The binder covers a patch of the target, Regulator (possibly one domain of a larger protein), that is made of helices and their neighbouring loops. A glycine-rich loop leads into one helix, valine, leucine and phenylalanine side chains lie nearby, and both acidic and basic residues share the surface.

Target sequence: MARILIADDDPDYLDAFIGGMTALGHEVEGVLTGVEAVDRVGETSFDVVFLDVVMKGGGAISLLHEIRKTHPDLPIIVISGRTELIDSPVFREGMGFSQARIRKTASLSQMNSLVQSILG

Starting design, a 71-residue minibinder: SERELVREVLRRFKRVAVRYYRGDFGGNKELFYAEVRKVLAEVIKDEEELEILTEDYGKVYLDIEKPEFEQ

A model of the two together, with the target as the first chain:
């Protein structure tokens, strides 16, 4: 049972993620932009944040940097539908090689297992 | 190795950001981002990836190098 924020500029993906993770017993909020994600993190407590790698108005590297300034202990999971981007050596160096990341093609069970591992 | 090449590229970004704050680009961020893009293009061939990472890295390095000049 976790309070989850997901930031993604694809409203259909947000709906699917929210529906699936809510059915697993989580409390889930979705936003469409990185600016909204930063605002919401500053307004309420979340147990974990999912950040899409590619969003209008901000990428994952800059958003990780921004959120960590004010919430250094908040767990963040980076998600992507682009395999070549999430595994890119240049991208991984920018996030930190130990940064939690997962593909959008991962199952709900895999995403939930990652959430439980991070919270555990 | 590819990782060694990436580390060399990232070291060049730091120098580009230092040059920006030294005044080499006259405060013109467009010139700064163009230089970052040139450096990234040596290791990134996908145009969408190049565009995304140029903007993302540029923002981060300008922020990192701004707060603590030569500390």
């Amino acid at each position: 049972m976790a309070r989850i924020l997901i930031a993604d500029d694809d409203p259909d993906y947000l709906d699917a993620f929210i529906g699936g993770m809510t059915a697993l017993g989580h409390e889930v909020e979705g936003v469409l932009t990185g600016v909204e994600a930063v605002d919401r993190v500053g307004e309420t407590s979340f147990d974990v944040v999912f950040l899409d790698v590619v969003m209008k108005g901000g990428g994952a590297i800059s958003l990780l940097h921004e959120i960590r300034k004010t919430h250094p202990d908040l767990p963040i999971i980076v998600i992507s539908g682009r395999t070549e981007l999430i595994d890119s050596p240049v991208f991984r160096e920018g996030m930190g090689f130990s940064q939690a990341r997962i593909r959008k093609t991962a199952s709900l069970s895999q995403m939930n297992s990652l959430v439980q591992s991070i919270l555990g | 190795s590819e990782r060694e090449l990436v580390r060399e590229v990232l070291r060049r970004f730091k120098r580009v950001a230092v040059r920006y704050y030294r005044g080499d680009f006259g405060g013109n961020k467009e010139l700064f981002y163009a230089e970052v893009r040139k450096v990234l293009a040596e290791v990134i061939k996908d145009e969408e990836e190049l565009e995304i990472l140029t903007e993302d890295y540029g923002k981060v390095y300008l922020d990192i190098e701004k707060p603590e000049f030569e500390q």

All structures and binding outcomes here are computed predictions, and none has been measured in an experiment. Each trial mutates the best design so far, called the parent, and is compared with it.

## Trial 1: L53A, K59I

Against the target, the L53A/K59I variant is predicted to perform better than the starting design, and it becomes the parent. The starting design cannot be placed reliably on the target, whereas the variant docks with its helix 3 against the surface, Ala53 on target Phe91 and Ile59 on target Ser62. A small alanine may let the helix approach the aromatic ring more closely than leucine does, but the two mutations arrive together and neither can take the credit alone.

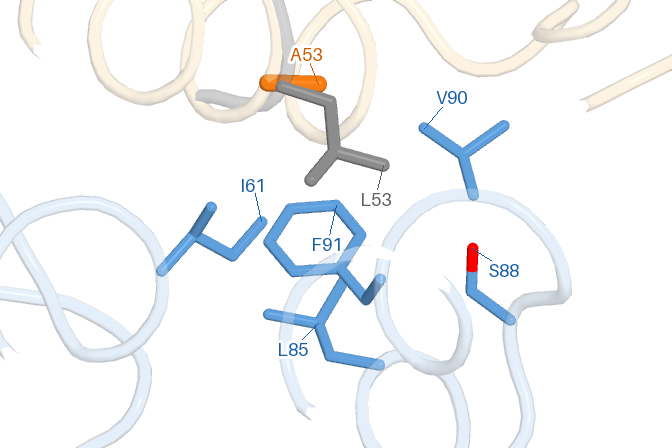
L53A beside target Ile61, Leu85, Val90 and Phe91, with the old side chain gray, the new one orange and target residues blue. The close-ups each come from a single predicted structure, whose polar contacts are dashed; only those that persist from model to model count as bonds in the text.

## Trial 2: R3Y, R7A, D56K

With R3Y, R7A and D56K, the binder ends up with far worse predicted binding and no dependable position. In the parent, Arg3 and Arg7 of helix 1 form salt bridges with target Glu93. Asp56 of helix 3 hydrogen-bonds to the backbone of target Gly59, Ile61 and Ser62, where the loop turns into a helix. Such sites typically expose backbone NH groups, which suit a carboxylate and offer lysine little. Either set of losses could explain the result.

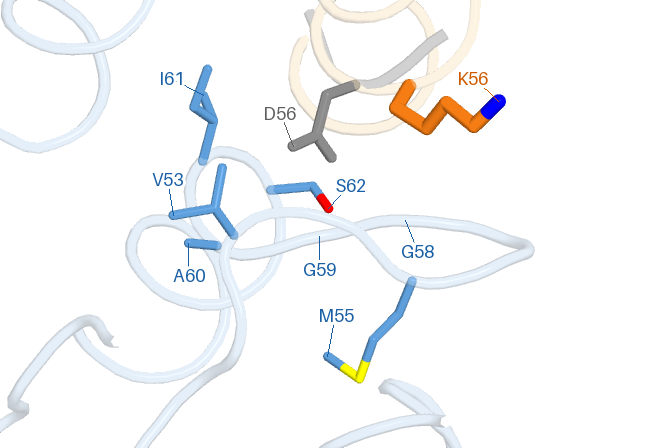
D56K laid onto the parent's pose, near target Gly58, Gly59, Ile61 and Ser62.

## Trial 3: R3F, R7E, E48D

Given R3F, R7E and E48D, binding is expected to be diminished, although the binder still docks. Neither Phe3 nor Glu7 keeps the salt bridge to target Glu93, and the shorter Asp48 only grazes target Arg82, with which Glu48 pairs in the parent. Helix 3 gains contact with target Gly57 and His65 while giving up some with Ser62, an exchange that apparently does not make up for the lost charge pairs.

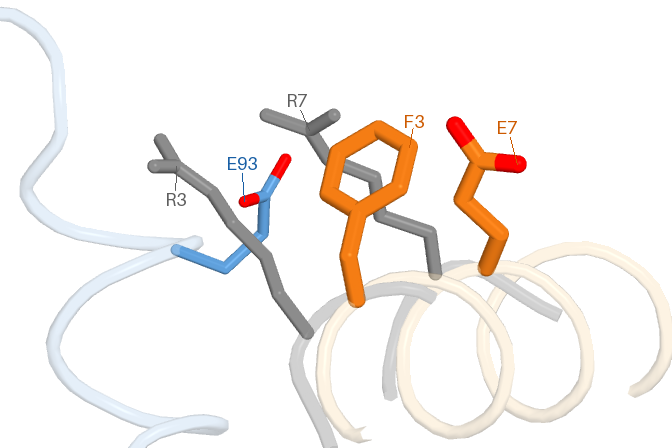
R7E and R3F beside target Glu93.

## Trial 4: R7H, E49V, D56H

The R7H/E49V/D56H variant shows sharply reduced predicted binding and does not settle on the target. The parent's Glu49, in helix 3, lies against target Leu85 and Phe91 and hydrogen-bonds to Ser88, a bond that a valine side chain cannot make. Histidine, being mostly neutral, is also probably a poor substitute both for Arg7 at target Glu93 and for the compact Asp56 at the glycine-rich loop.

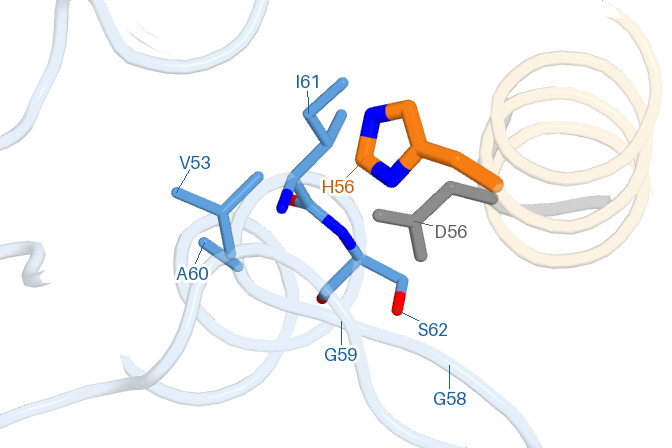
D56H overlaid on the parent's pose, with target Gly58, Gly59, Ile61 and Ser62.

## Trial 5: E8A, A53Q, E65I

Computationally, the binder carrying E8A, A53Q and E65I binds very unfavorably compared with the parent, and its placement is uncertain. The parent's Glu8 has no lasting contact with the target, and its Glu65 only brushes target His65. Suspicion therefore falls on A53Q, which puts a longer, polar side chain where a methyl group meets target Phe91.

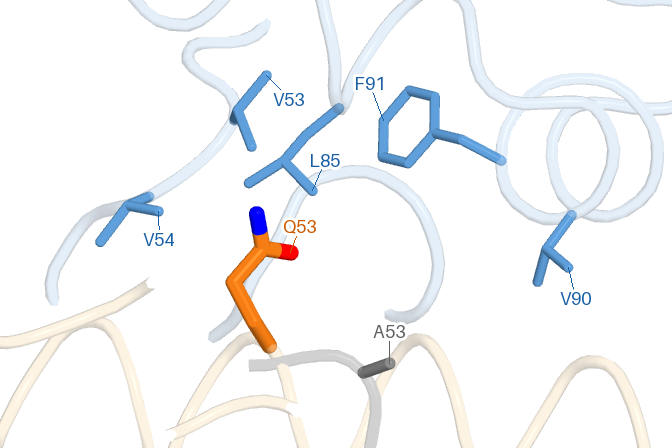
A53Q among target Val54, Leu85, Val90 and Phe91.

## Trial 6: I52D, I64E

I52D and I64E give what is predicted to be a far poorer binder than the parent, with no well-defined complex. Both positions are in helix 3, where the parent's Ile52 rests on target Val54 and Phe91 and its Ile64 on target Ser62 and Glu66. Asp52 would press a charge against hydrophobic side chains, and Glu64 would approach another acid, so both mutations are plausible causes.

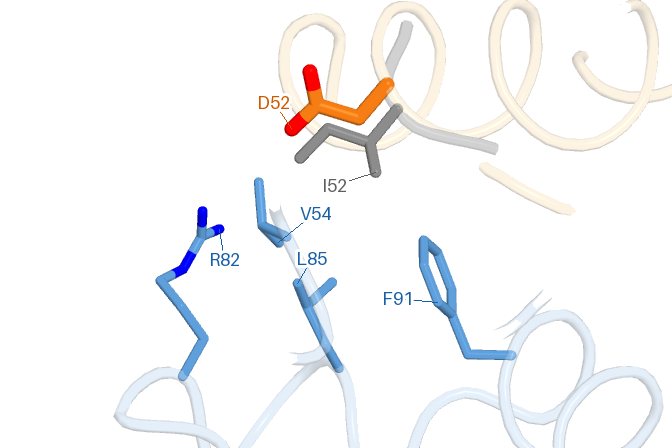
I52D placed on the parent's pose, near target Val54, Arg82, Leu85 and Phe91.

## Trial 7: R3N, E48A

Against the target, the R3N/E48A variant is predicted to perform far worse than the parent and cannot be docked with confidence. The mutations remove the charges that link binder Arg3 to target Glu93 and binder Glu48 to target Arg82. These salt bridges come from different binder helices, so they may help set the binder's orientation.

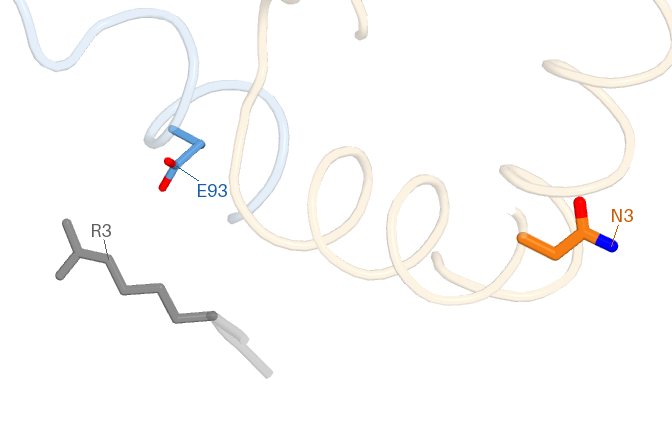
R3N overlaid on the parent's pose, beside target Glu93.

## Trial 8: R15Q, I52F, P67E

With R15Q, I52F and P67E, the binder ends up binding better in the prediction, and all three mutations are carried forward. Phe52 covers target Val54 and Phe91 as isoleucine does, but offers a larger hydrophobic surface. Glu67 forms a new salt bridge with target Lys69, and removing proline may also steady the end of helix 3. Position 15 has no consistent target contact before or after.

Binder Asp63 now also pairs with target Lys69 and hydrogen-bonds to His65, though it comes close to the like-charged Glu66. Some contact with target Ser62 is lost. The share of each mutation in the gain is unresolved.

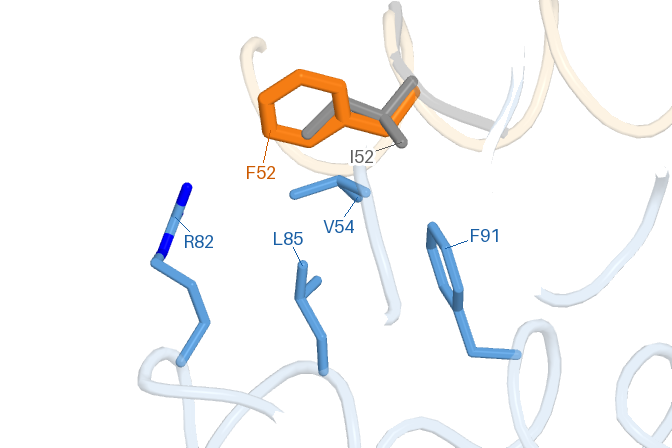
I52F with target Val54, Arg82, Leu85 and Phe91.

## Trial 9: R7N, I44V, E48W

Given R7N, I44V and E48W, expected binding is greatly diminished, and no reliable arrangement emerges. Asn7 and Trp48 lack the charges that pair with target Glu93 and Arg82 in the parent. I44V also shortens a binder loop residue that leans on target Val90, although the lost salt bridges seem the larger cost.

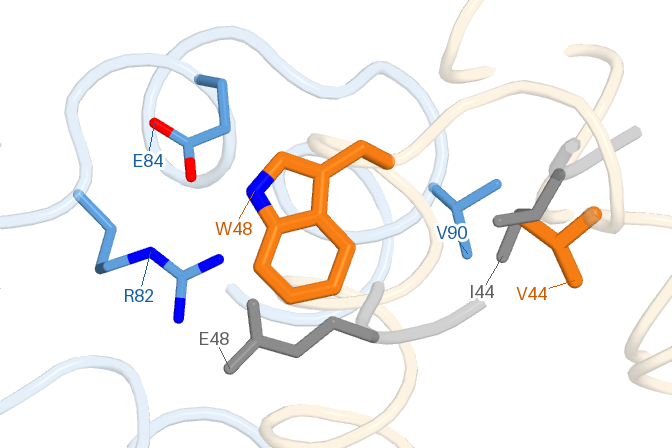
E48W and I44V laid onto the parent's pose, near target Arg82, Glu84 and Val90.

## Trial 10: L10I, E49A, A53K

The L10I/E49A/A53K variant shows much weaker modelled binding and has no settled position. Ala49 cannot hydrogen-bond to target Ser88 as glutamate does and offers less surface to Leu85 and Phe91, while Lys53 would bring bulk and charge to that same phenylalanine. L10I reshapes a helix 1 residue that touches target Glu93, but its effect cannot be separated from the others.

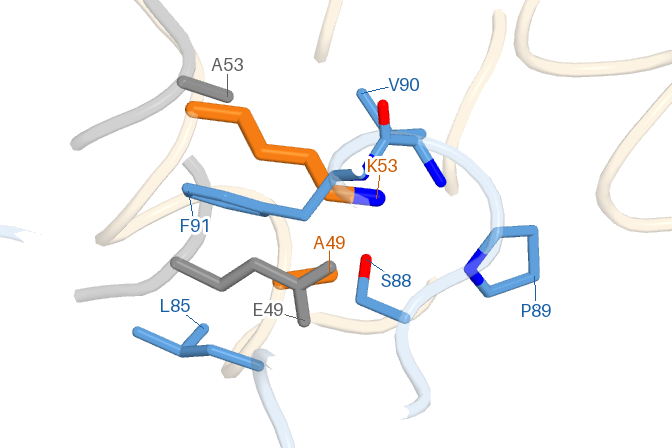
E49A and A53K on the parent's pose, with target Leu85, Ser88, Val90 and Phe91.

## Trial 11: F52M, I59K, E67K

Computationally, the binder carrying F52M, I59K and E67K binds far less favorably than the parent, though it stays docked. Lys67 faces target Lys69, turning a salt bridge into a likely repulsion. Met52 keeps target Val54 but touches Leu85 in place of Phe91. Lys59 still meets target Ser62 and adds a hydrogen bond to the Gly57 backbone. The charge reversal is the most visible liability, but it need not be the only one.

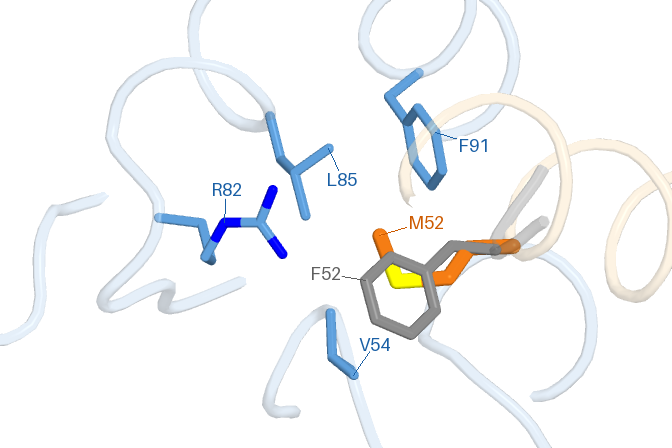
F52M beside target Val54, Arg82, Leu85 and Phe91.

## Trial 12: R3T, R7N, I44K

R3T, R7N and I44K yield a far poorer predicted binder, whose position on the target is unresolved. Arg3 has only a marginal contact with target Glu93 in this parent, so the salt bridge from Arg7 is probably the greater loss. Lys44 would also put a charged group where isoleucine meets the hydrophobic target Val90.

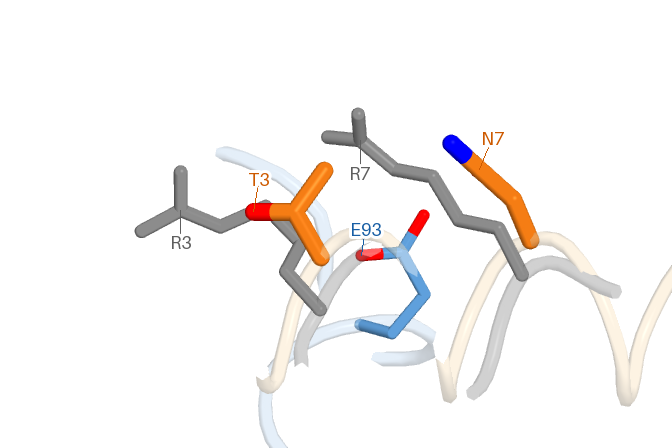
R3T and R7N overlaid on the parent's pose, next to target Glu93.

## Trial 13: E49D, A53S, E55R

Against the target, the E49D/A53S/E55R variant is computed to perform far worse than the parent and loses its defined placement. The first two mutations look mild, but Asp49 may fall short of target Ser88, and Ser53 brings a hydroxyl to the ring of target Phe91. E55R reverses the charge of a residue that lies on target Gly57 and hydrogen-bonds to its backbone. Any of the three could contribute.

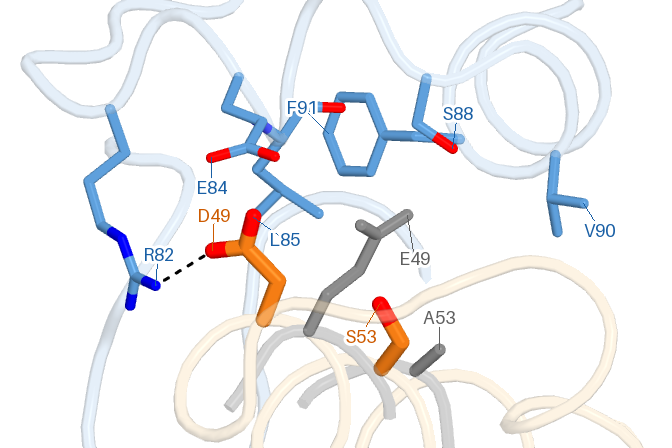
E49D and A53S near target Arg82, Leu85, Ser88 and Phe91.

## Trial 14: F52I, I59K

With F52I and I59K, the binder ends up far worse in predicted binding. Both mutations restore starting residues, and the contacts do not explain the drop: Ile52 still meets target Val54 and Phe91, while Lys59 keeps target Ser62 and gains a hydrogen bond to the Gly57 backbone. Lys59 makes this bond in trial 11 as well, so an added hydrogen bond is no guarantee of a better design. The result supports keeping Phe52 and Ile59 without showing which matters more.

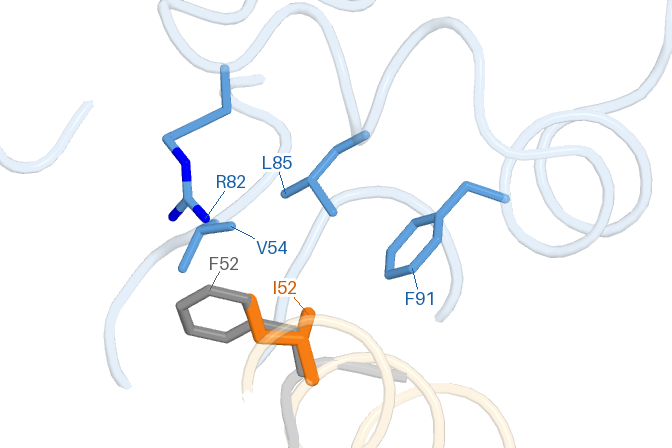
F52I with target Val54, Arg82, Leu85 and Phe91.

## Trial 15: A53N, E67K

Given A53N and E67K, binding is expected to fall steeply, and the complex becomes uncertain. Asn53 would set a polar amide against target Phe91, and Lys67 gives up the salt bridge to target Lys69. Glutamine, lysine, serine and asparagine at position 53 all accompany a loss of reliable docking, which suggests a tight nonpolar fit, although none is tested alone.

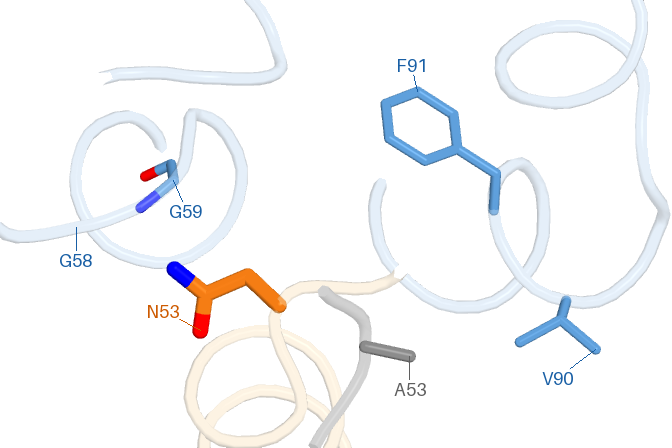
A53N among target Gly58, Gly59, Val90 and Phe91.

## Trial 16: E2M, E48Y, I59N

The E2M/E48Y/I59N variant shows greatly reduced binding in the prediction and finds no clear place on the target. Tyr48 cannot replace the salt bridge to target Arg82, which is a plausible cause given how the other variants at position 48 fare. The mutations also alter the binder residues that touch target Pro89 (Glu2) and Ser62 (Ile59).

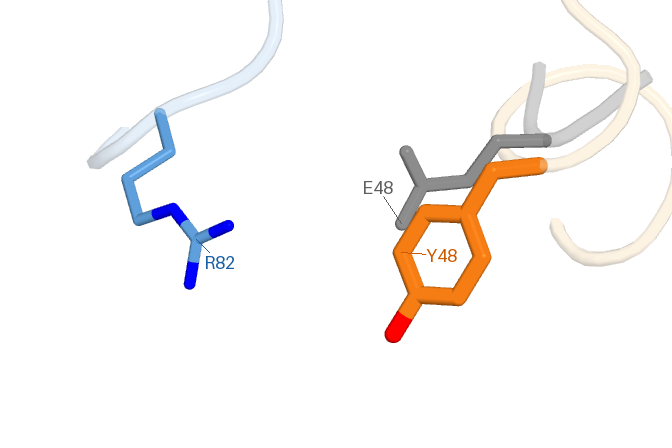
E48Y beside target Arg82.

## Trial 17: K45S, E68R

Computationally, the binder carrying K45S and E68R binds favorably compared with the parent and replaces it. Neither loop position 45 nor helix 3 position 68 holds a contact with the target before or after, so there is no direct explanation. Elsewhere, binder Arg3 reaches target Phe97, and Asp56 settles against target Ser62 and regains a hydrogen bond to its backbone, while Phe52 loses contact with target Phe91. A small shift in how the binder sits may be responsible.

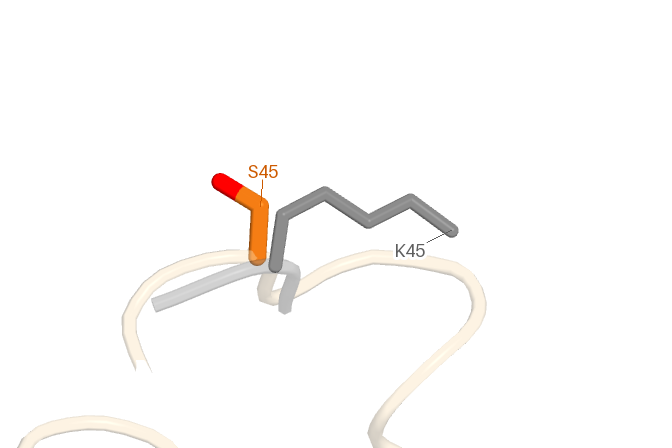
K45S, with no target residue near enough to be drawn.

## Trial 18: E2M, V60A

E2M and V60A are predicted to make a far poorer binder than the parent, although it remains docked. Met2 touches target Pro89 just as Glu2 does. In helix 3, however, Val60 spans target Ile61, Ser62 and His65, whereas Ala60 reaches only Ser62, making V60A the likelier cause. Other contacts shift too: the binder gains some with target Val90 and Ala60, loses packing with target Gly57, Gly58 and Phe97, and brings its Glu48 near the like-charged target Glu84.

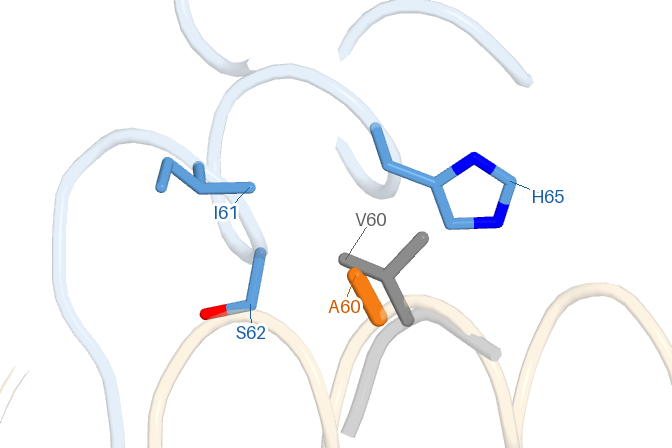
V60A with target Ile61, Ser62 and His65.

## The final design

The best design overall is the variant from trial 17. It carries R15Q, K45S, I52F, L53A, K59I, P67E and E68R, has a confidently modelled interface, and is predicted to bind far better than the starting design.

Final sequence: SERELVREVLRRFKQVAVRYYRGDFGGNKELFYAEVRKVLAEVISDEEELEFATEDYGIVYLDIEKERFEQ

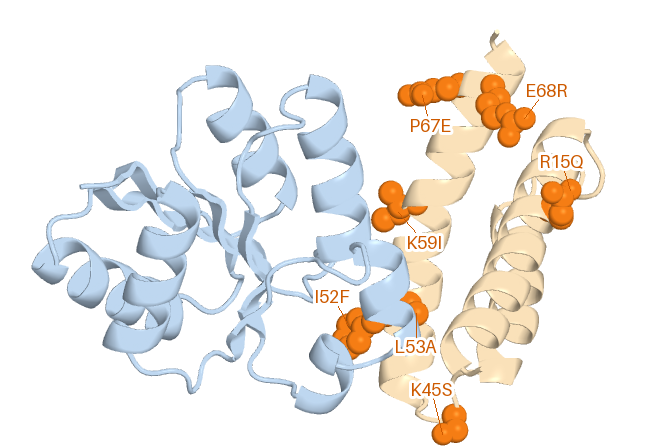
The whole final complex, with the target pale blue, the binder pale orange and the side chains that differ from the start as orange spheres.

## What this target wants from a binder

The predictions favor a binder whose helix 3 fits closely against the target's hydrophobic residues. That means a small Ala53 at target Phe91, a large nonpolar Phe52 at target Val54 and Leu85, and branched Ile59 and Val60 around target Ser62. Binder Ile44 covers target Val90. Binder Tyr57 lies on target Ile61 and hydrogen-bonds to the backbone of Val90 and Gly94, though no trial tests it.

The favored design also places acids along that helix: Glu48 for target Arg82, Glu49 for target Ser88, Glu55 and Asp56 for the backbone in and just after the glycine-rich loop, and Asp63 and Glu67 for target Lys69. Helix 1 supplies the opposite charge, with Arg3 and Arg7 facing target Glu93.

Because every trial combines mutations, these preferences are inferences. With that limit, the predictions argue against larger or polar residues at binder position 53, a charge at 44, 52 or 59, a smaller side chain at 60, and shortening Glu48 or Glu49 to aspartate. They also consistently disfavor variants that remove or reverse the charge of Asp56 or of the residues paired with target Arg82, Glu93 and Lys69.